# Mutating a minibinder against an excisionase-family DNA-binding domain

The surface this binder covers is mostly helical, with leucines, phenylalanines and tyrosines lying among polar and charged side chains. It belongs to the target, an excisionase-family DNA-binding domain from Lactobacillales. The binder has 74 residues and meets it with two helices.

Target sequence: MYYTVQQTAENLEIELGYLMHLIQTKQVKTVEVDGEVLLNSAQFDFFLKQRERLLEEYQKYLDEPIPEDIDIKDED

Starting binder: QSEEIRKAIAEIEKQINNMFADTIAMIANALDEAEGEGGEEEAEERAQQIFDKMKKQFRRLIKELKKLEAKESQ

Predicted structure:
Amino acid sequence: MYYTVQQTAENLEIELGYLMHLIQTKQVKTVEVDGEVLLNSAQFDFFLKQRERLLEEYQKYLDEPIPEDIDIKDED
Amino acid sequence: QSEEIRKAIAEIEKQINNMFADTIAMIANALDEAEGEGGEEEAEERAQQIFDKMKKQFRRLIKELKKLEAKESQ
Repeated sequence: MYYTVQQTAENLEIELGYLMHLIQTKQVKTVEVDGEVLLNSAQFDFFLKQRERLLEEYQKYLDEPIPEDIDIKDED
Repeated sequence: QSEEIRKAIAEIEKQINNMFADTIAMIANALDEAEGEGGEEEAEERAQQIFDKMKKQFRRLIKELKKLEAKESQ
């Protein structure tokens, strides 16, 4: 799907200014249609899918009382 | 004291946002490079490694954020 720059920033949950920086430095792909800059969301599908899984994993953590001494949950 | 805690919270939130944006760019670039060379499976493995590295940092930042938010509400 193609989204505007504003829609893309909202979907990615990043600052619009930072996304504009990524566009200006050509770190992400864009197309221009009728004078409007659009981004193909396919380039972000992997990140968004993995972030969704990450956030689901931490949803229980976010809903729990905050421990006074937070240890490493898993050994890194 | 209260201002210092709010500043620390804002800094961590900024770090998380920047971390996501940087990871988005690195993954998008890794996948785009594969389109030109025919290494799609290898590119997805690199994308997973990039995401996993970010996940460790995210975990650390979230722990710090929750500690600071707990202090702010006291």

Every structure and binding outcome here is a computational prediction, and none comes from an experiment. All mutations are in the binder, and each design is made from and compared with the working design, the best one so far.

## Design 1: Asp32 to Asn

What happens when Asp32, in helix 1, becomes Asn?

Prediction: Computed affinity stays about the same, and the mutation is not kept. Asp32 forms a salt bridge with target Lys29. Asn still rests against that lysine but trades the bridge for a hydrogen bond to target Gln43, which may offset the loss.

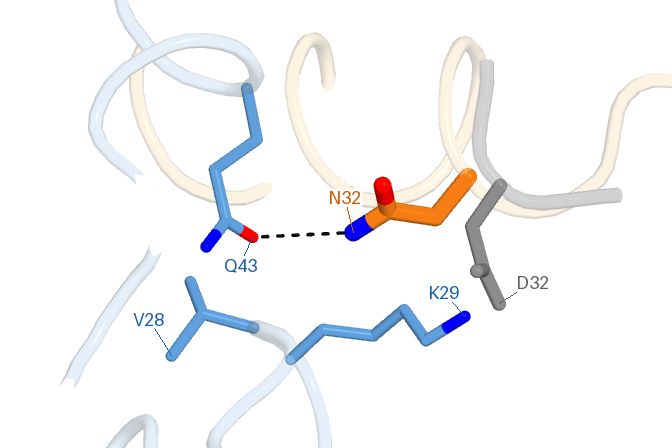
Asp32 to Asn, with the old side chain gray, the new one orange, and target Val28, Lys29 and Gln43 blue. Each close-up shows one of several predicted models, with close polar atoms joined by dashes; the text counts only contacts that most of the models share.

## Design 2: Lys63 to Arg

Does it matter whether position 63 in helix 2 holds Lys or Arg?

Prediction: The two perform alike in silico, so Lys stays. Neither makes lasting contact with the target, and the positive charge is preserved.

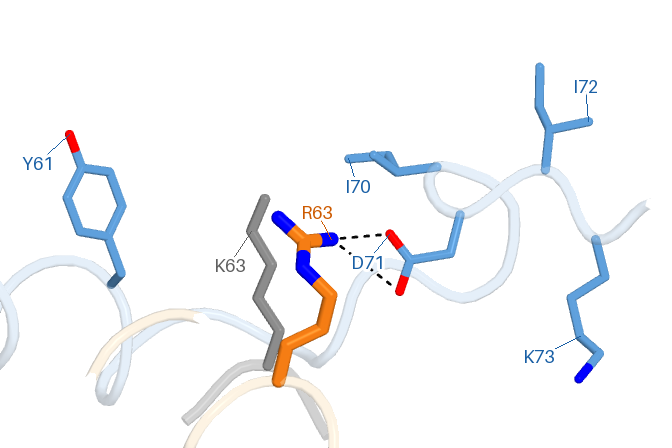
Lys63 to Arg, with target Tyr61 and Ile70 through Lys73.

## Design 3: Asp22 to Val

How does Val fare in place of Asp22 in helix 1?

Prediction: It outperforms Asp in silico and enters the working design. The hydrogen bond from Asp22 to target Tyr18 disappears, and Val makes no persistent contact, but binder Asn17 now lies against that tyrosine. Removing a charge beside the ring may help, though the contacts do not settle the cause.

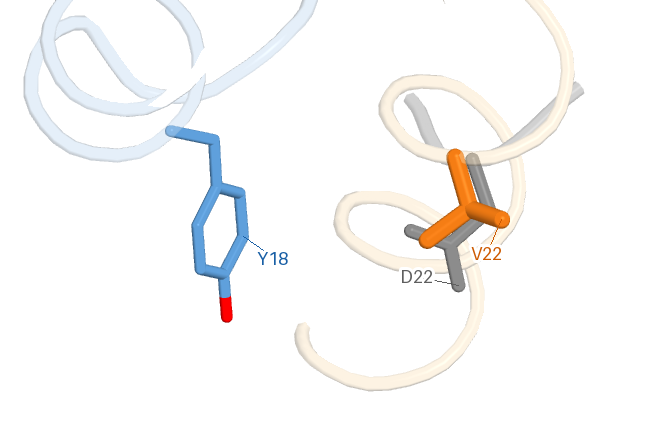
Asp22 to Val, with target Tyr18.

## Design 4: Phe58 to Leu

What follows from changing Phe58 in helix 2 to Leu?

Prediction: Predicted affinity decreases sharply, and Phe is retained. Its ring sits against target Leu54 and Tyr58, whereas with Leu the binder cannot be placed reliably. This patch probably needs the reach and flat face of the ring.

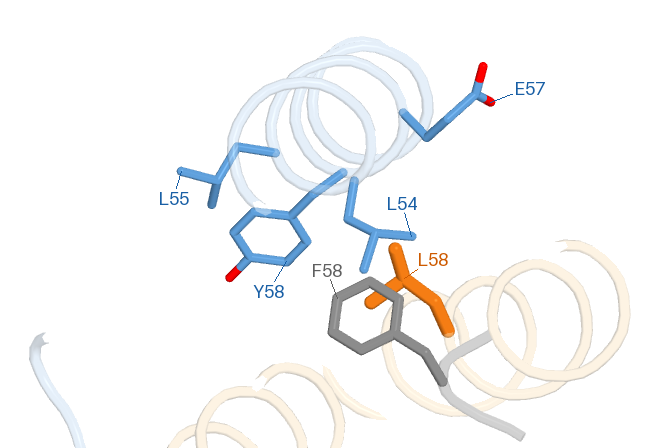
Phe58 to Leu, with target Leu54, Leu55, Glu57 and Tyr58.

## Design 5: Ala47 to Leu

What does enlarging Ala47 in helix 2 to Leu do?

Prediction: It is predicted to impair binding severely, so Ala stays. Both side chains touch target Phe46, but with Leu, binder Gln48 loses that ring and binder Phe51 loses target Arg51. The extra bulk may wedge the helix away from the surface.

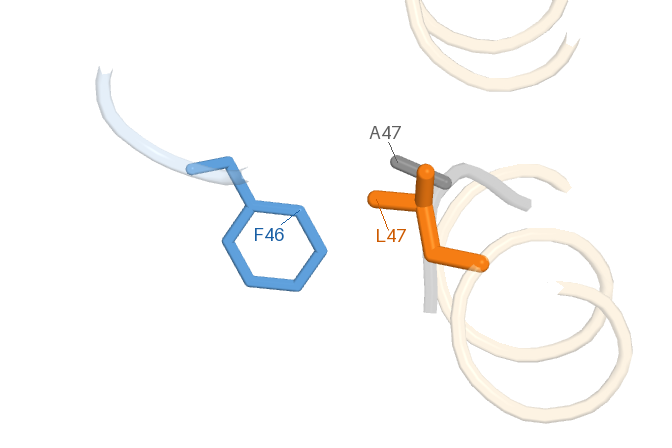
Ala47 to Leu, with target Phe46.

## Design 6: Ile24 to Leu, Lys55 to Ile, Lys66 to Arg

How does Leu24 in helix 1 combine with Ile55 and Arg66 in helix 2?

Prediction: The design underperforms by a wide margin in silico and is dropped. Beforehand, Ile24 nestles among target Leu12, Ile14, Phe44 and Phe47, while Lys55 and Lys66 touch target Leu54 and Leu62, respectively. The mutant has no dependable modelled arrangement, and no single mutation can be blamed.

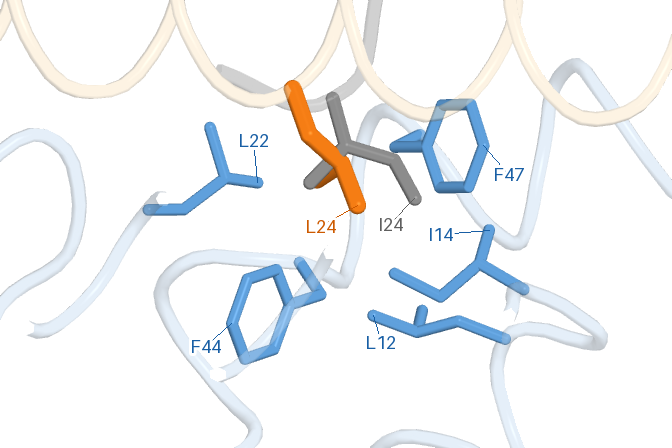
Ile24 to Leu, with target Leu12, Ile14, Leu22, Phe44 and Phe47.

## Design 7: Ala25 to Gly

What is the effect of trimming Ala25 in helix 1 to Gly?

Prediction: Predicted affinity increases, and Gly is carried forward. Ala presses on target Leu22 and Gln27, which Gly only grazes. The binder shifts, and its Asn29 settles against target Gln27 with a hydrogen bond between their backbones, while its Asn17 lets go of target Glu13, Ile14 and Glu15. Glycine usually destabilizes a helix, but the new seating seems to outweigh that cost.

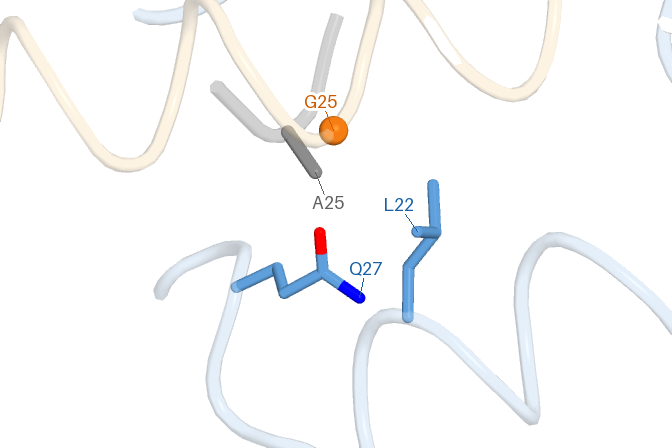
Ala25 to Gly, with target Leu22 and Gln27.

## Design 8: Asn29 to Lys, Asp32 to Asn, Ala70 to Ile

What comes of placing Lys29 and Asn32 in helix 1 and Ile70 in helix 2?

Prediction: Together they are predicted to improve binding, and all join the working design. Binder Lys29 keeps the packing and backbone hydrogen bond with target Gln27. Asn32 again exchanges the salt bridge to target Lys29 for a hydrogen bond to target Gln43. Binder Ile70 reaches target Ile66, where Ala had no stable contact. That hydrophobic contact is a plausible contributor, but it is not tested alone.

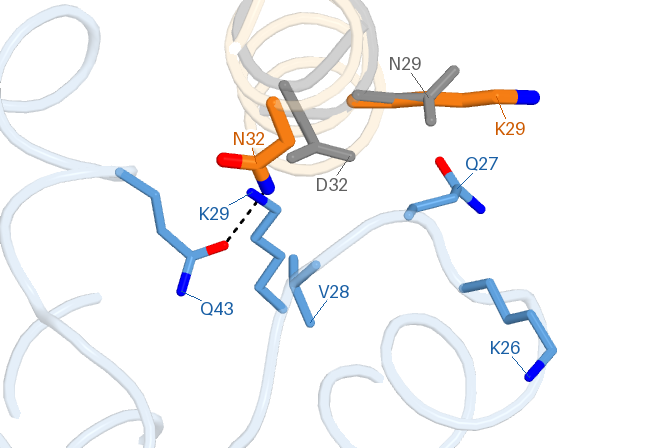
Asp32 to Asn and Asn29 to Lys, with target Gln27, Lys29 and Gln43.

## Design 9: Ile16 to Met, Phe20 to Leu, Phe51 to Trp

How does the binder respond to Met16 and Leu20 in helix 1 with Trp51 in helix 2?

Prediction: It ties with the working design in silico and is set aside. Position 16 stays off the interface. Leu20 keeps target Phe47 and Arg51, but both it and binder Phe58 lose target Leu55. Trp51 preserves the packing of Phe against target Phe47, Gln50, Arg51 and Leu54, adding a hydrogen bond to Gln50. Binder Ile24 and Leu65 gain target Ile14 and Leu62, respectively, so gains and losses may cancel.

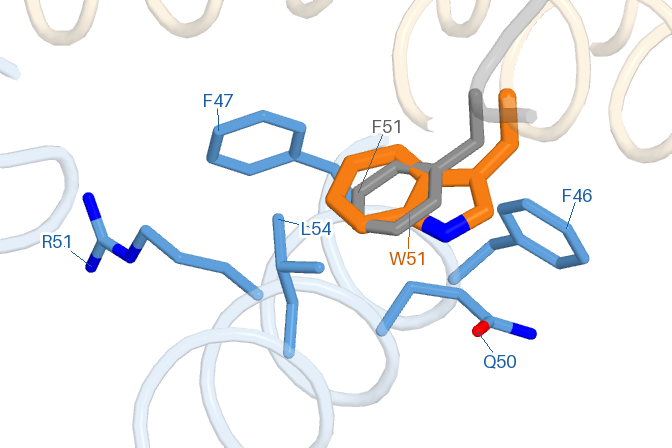
Phe51 to Trp, with target Phe46, Phe47, Gln50, Arg51 and Leu54.

## Design 10: Phe20 to Tyr, Ala21 to Ile, Leu65 to Gln

What results from Tyr20 and Ile21 in helix 1 plus Gln65 in helix 2?

Prediction: Computed affinity decreases, and none is kept. Tyr20 hydrogen-bonds to target Arg51 and the backbone of target Leu12 but leaves target Leu55, as does binder Phe58. Ile21 keeps target Tyr18 and swaps Ile14 for Leu22. Position 65 has no regular partner either way, and binder Lys66 loses its hydrogen bond to the backbone of target Glu64. The new polar contacts apparently fail to repay the rearrangement, though the responsible mutation is unclear.

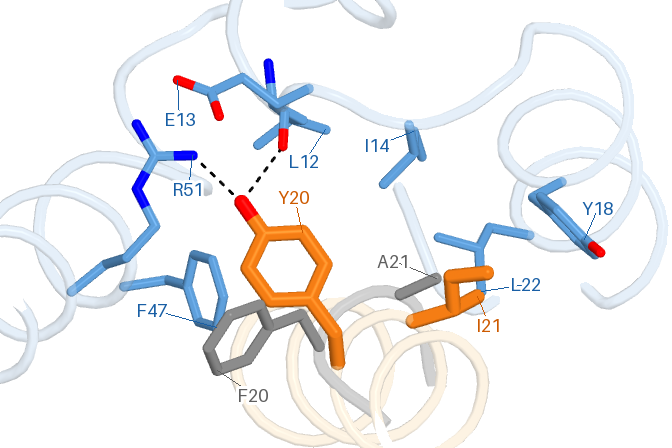
Phe20 to Tyr and Ala21 to Ile, with target Leu12, Ile14, Tyr18, Leu22, Phe47 and Arg51.

## Design 11: Gln57 to Glu

What does a negative charge do at position 57 in helix 2?

Prediction: Modelled binding is essentially unchanged, so Gln remains. Neither Gln nor the similarly shaped Glu engages the target.

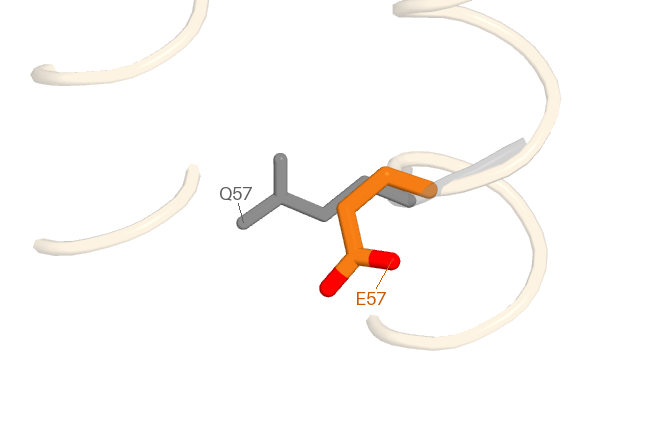
Gln57 to Glu, with no target residue near enough to draw.

## Design 12: Asn17 to Asp, Phe20 to Leu, Met26 to Lys

How do Asp17, Leu20 and Lys26 fare together in helix 1?

Prediction: Predicted affinity holds level, and the working design stands. Position 17 has no lasting contact before or after, and position 26 only brushes target Gln27. Leu20 retains target Phe47 but loses Arg51 and Leu55, while binder Ile24 gains target Ile14. A smaller hydrophobic residue again seems adequate at position 20.

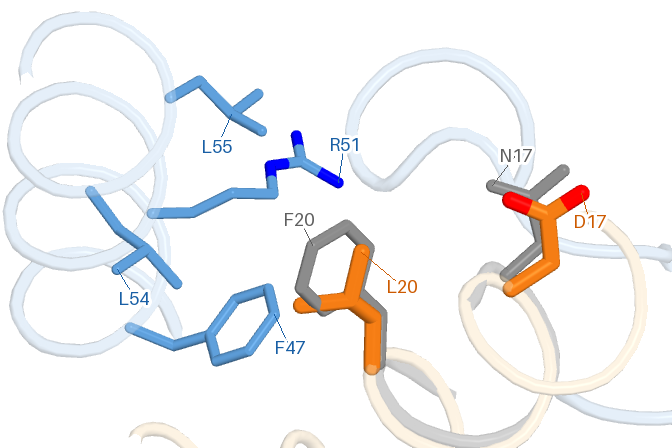
Phe20 to Leu and Asn17 to Asp, with target Phe47, Arg51, Leu54 and Leu55.

## Design 13: Met54 to Ala

What happens when Met54 in helix 2 shrinks to Ala?

Prediction: Little changes in silico, and Met is kept. Its glancing contacts with target Phe47 and Leu54 vanish, and binder Phe20 switches from target Leu55 to Leu54. The methionine appears peripheral.

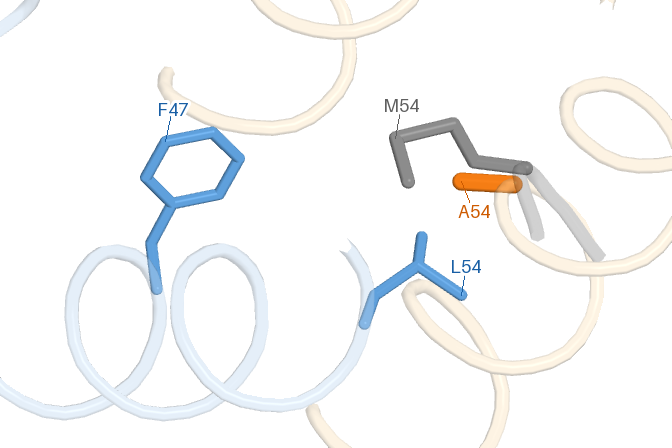
Met54 to Ala, with target Phe47 and Leu54.

## Design 14: Ile24 to Ala

How does Ala compare with Ile24 in helix 1?

Prediction: Expected affinity is about equal, and Ile stays. Ala keeps target Phe47 but loses Leu12 and Phe44, and binder Lys66 loses its bond to target Glu64. New packing of binder Ile27 against target Phe47, and of binder Phe20 against target Leu54, may compensate. A well-surrounded side chain is not always essential.

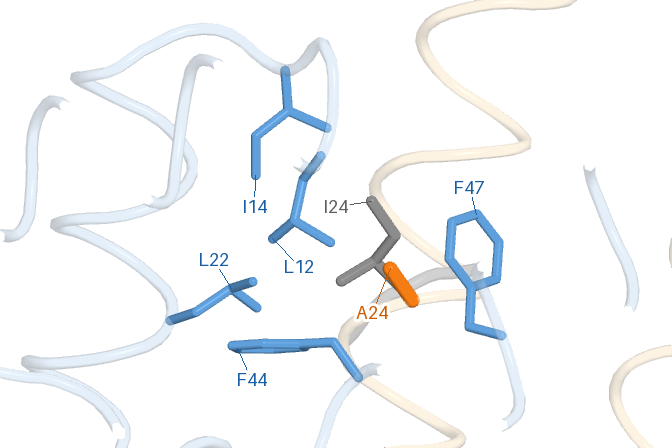
Ile24 to Ala, with target Leu12, Ile14, Leu22, Phe44 and Phe47.

## Design 15: Ile62 to Ala

What follows from shortening Ile62 in helix 2 to Ala?

Prediction: The mutant roughly matches the working design in silico and is not adopted. Ile spans target Tyr58, Tyr61 and Leu62, while Ala reaches only Tyr58, and binder Phe20 loses target Leu55. The lost contacts seem to contribute little.

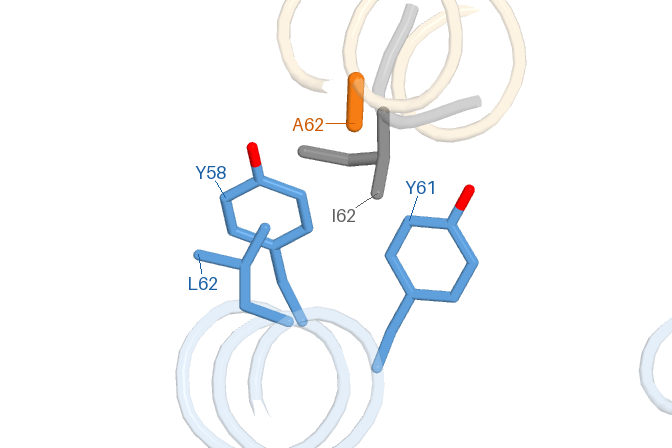
Ile62 to Ala, with target Tyr58, Tyr61 and Leu62.

## Design 16: Phe20 to Lys

What does Lys do in place of Phe20 in helix 1?

Prediction: It is predicted to impair binding greatly and is rejected. Phe lies against target Phe47, Arg51 and Leu55. Lys abandons them to touch target Ile14 and hydrogen-bond to the backbone of target Glu13, and binder Phe58 also loses target Leu55. A positive charge probably suits neither the hydrophobic patch nor its arginine, consistent with the tolerance for Leu.

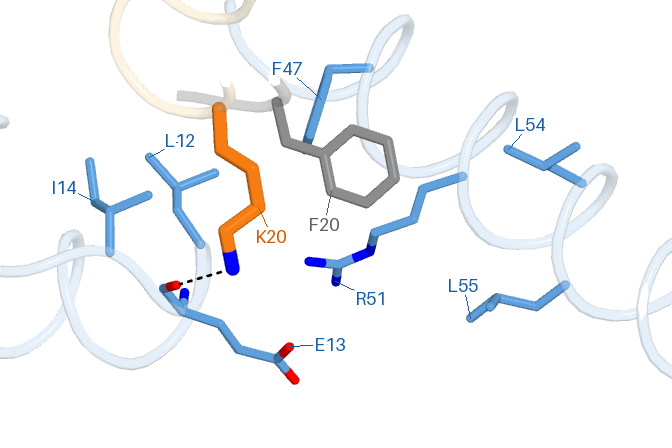
Phe20 to Lys, with target Glu13, Ile14, Phe47, Arg51 and Leu55.

## The final design

Design 8 is the best overall and far outperforms the start in silico. It carries Asp22 to Val, Ala25 to Gly, Asn29 to Lys, Asp32 to Asn and Ala70 to Ile, and its interface is predicted with confidence.

Final binder: QSEEIRKAIAEIEKQINNMFAVTIGMIAKALNEAEGEGGEEEAEERAQQIFDKMKKQFRRLIKELKKLEIKESQ

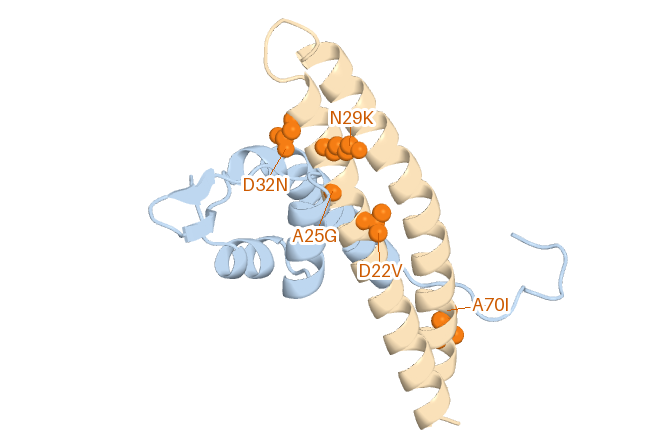
The final complex, with the target pale blue, the binder pale orange and side chains that differ from the start as orange spheres.

## What this target wants

The predictions favor large hydrophobic side chains at binder positions 20, 51 and 58, covering the target helix from Phe47 to Tyr58. Phe is strongly preferred over Leu at 58, while Leu20 and Trp51 are tolerated in the combinations tried. They also favor small residues at binder position 47, facing target Phe46, and at 25, facing target Leu22 and Gln27, as well as Val over Asp at 22.

Toward the edges, binder Lys29, Asn32 and Ile70 are favored as a set, meeting target Gln27, Gln43 and Ile66, respectively. Binder positions 24, 54 and 62 each accept Ala, and the mutations tried at 57 and 63 make little difference.

The predictions argue against Lys at 20, added bulk at 47 and Leu at 58. They also disfavor Leu24 with Ile55 and Arg66, and Tyr20 with Ile21 and Gln65, a combination whose new hydrogen bonds come with lower predicted affinity.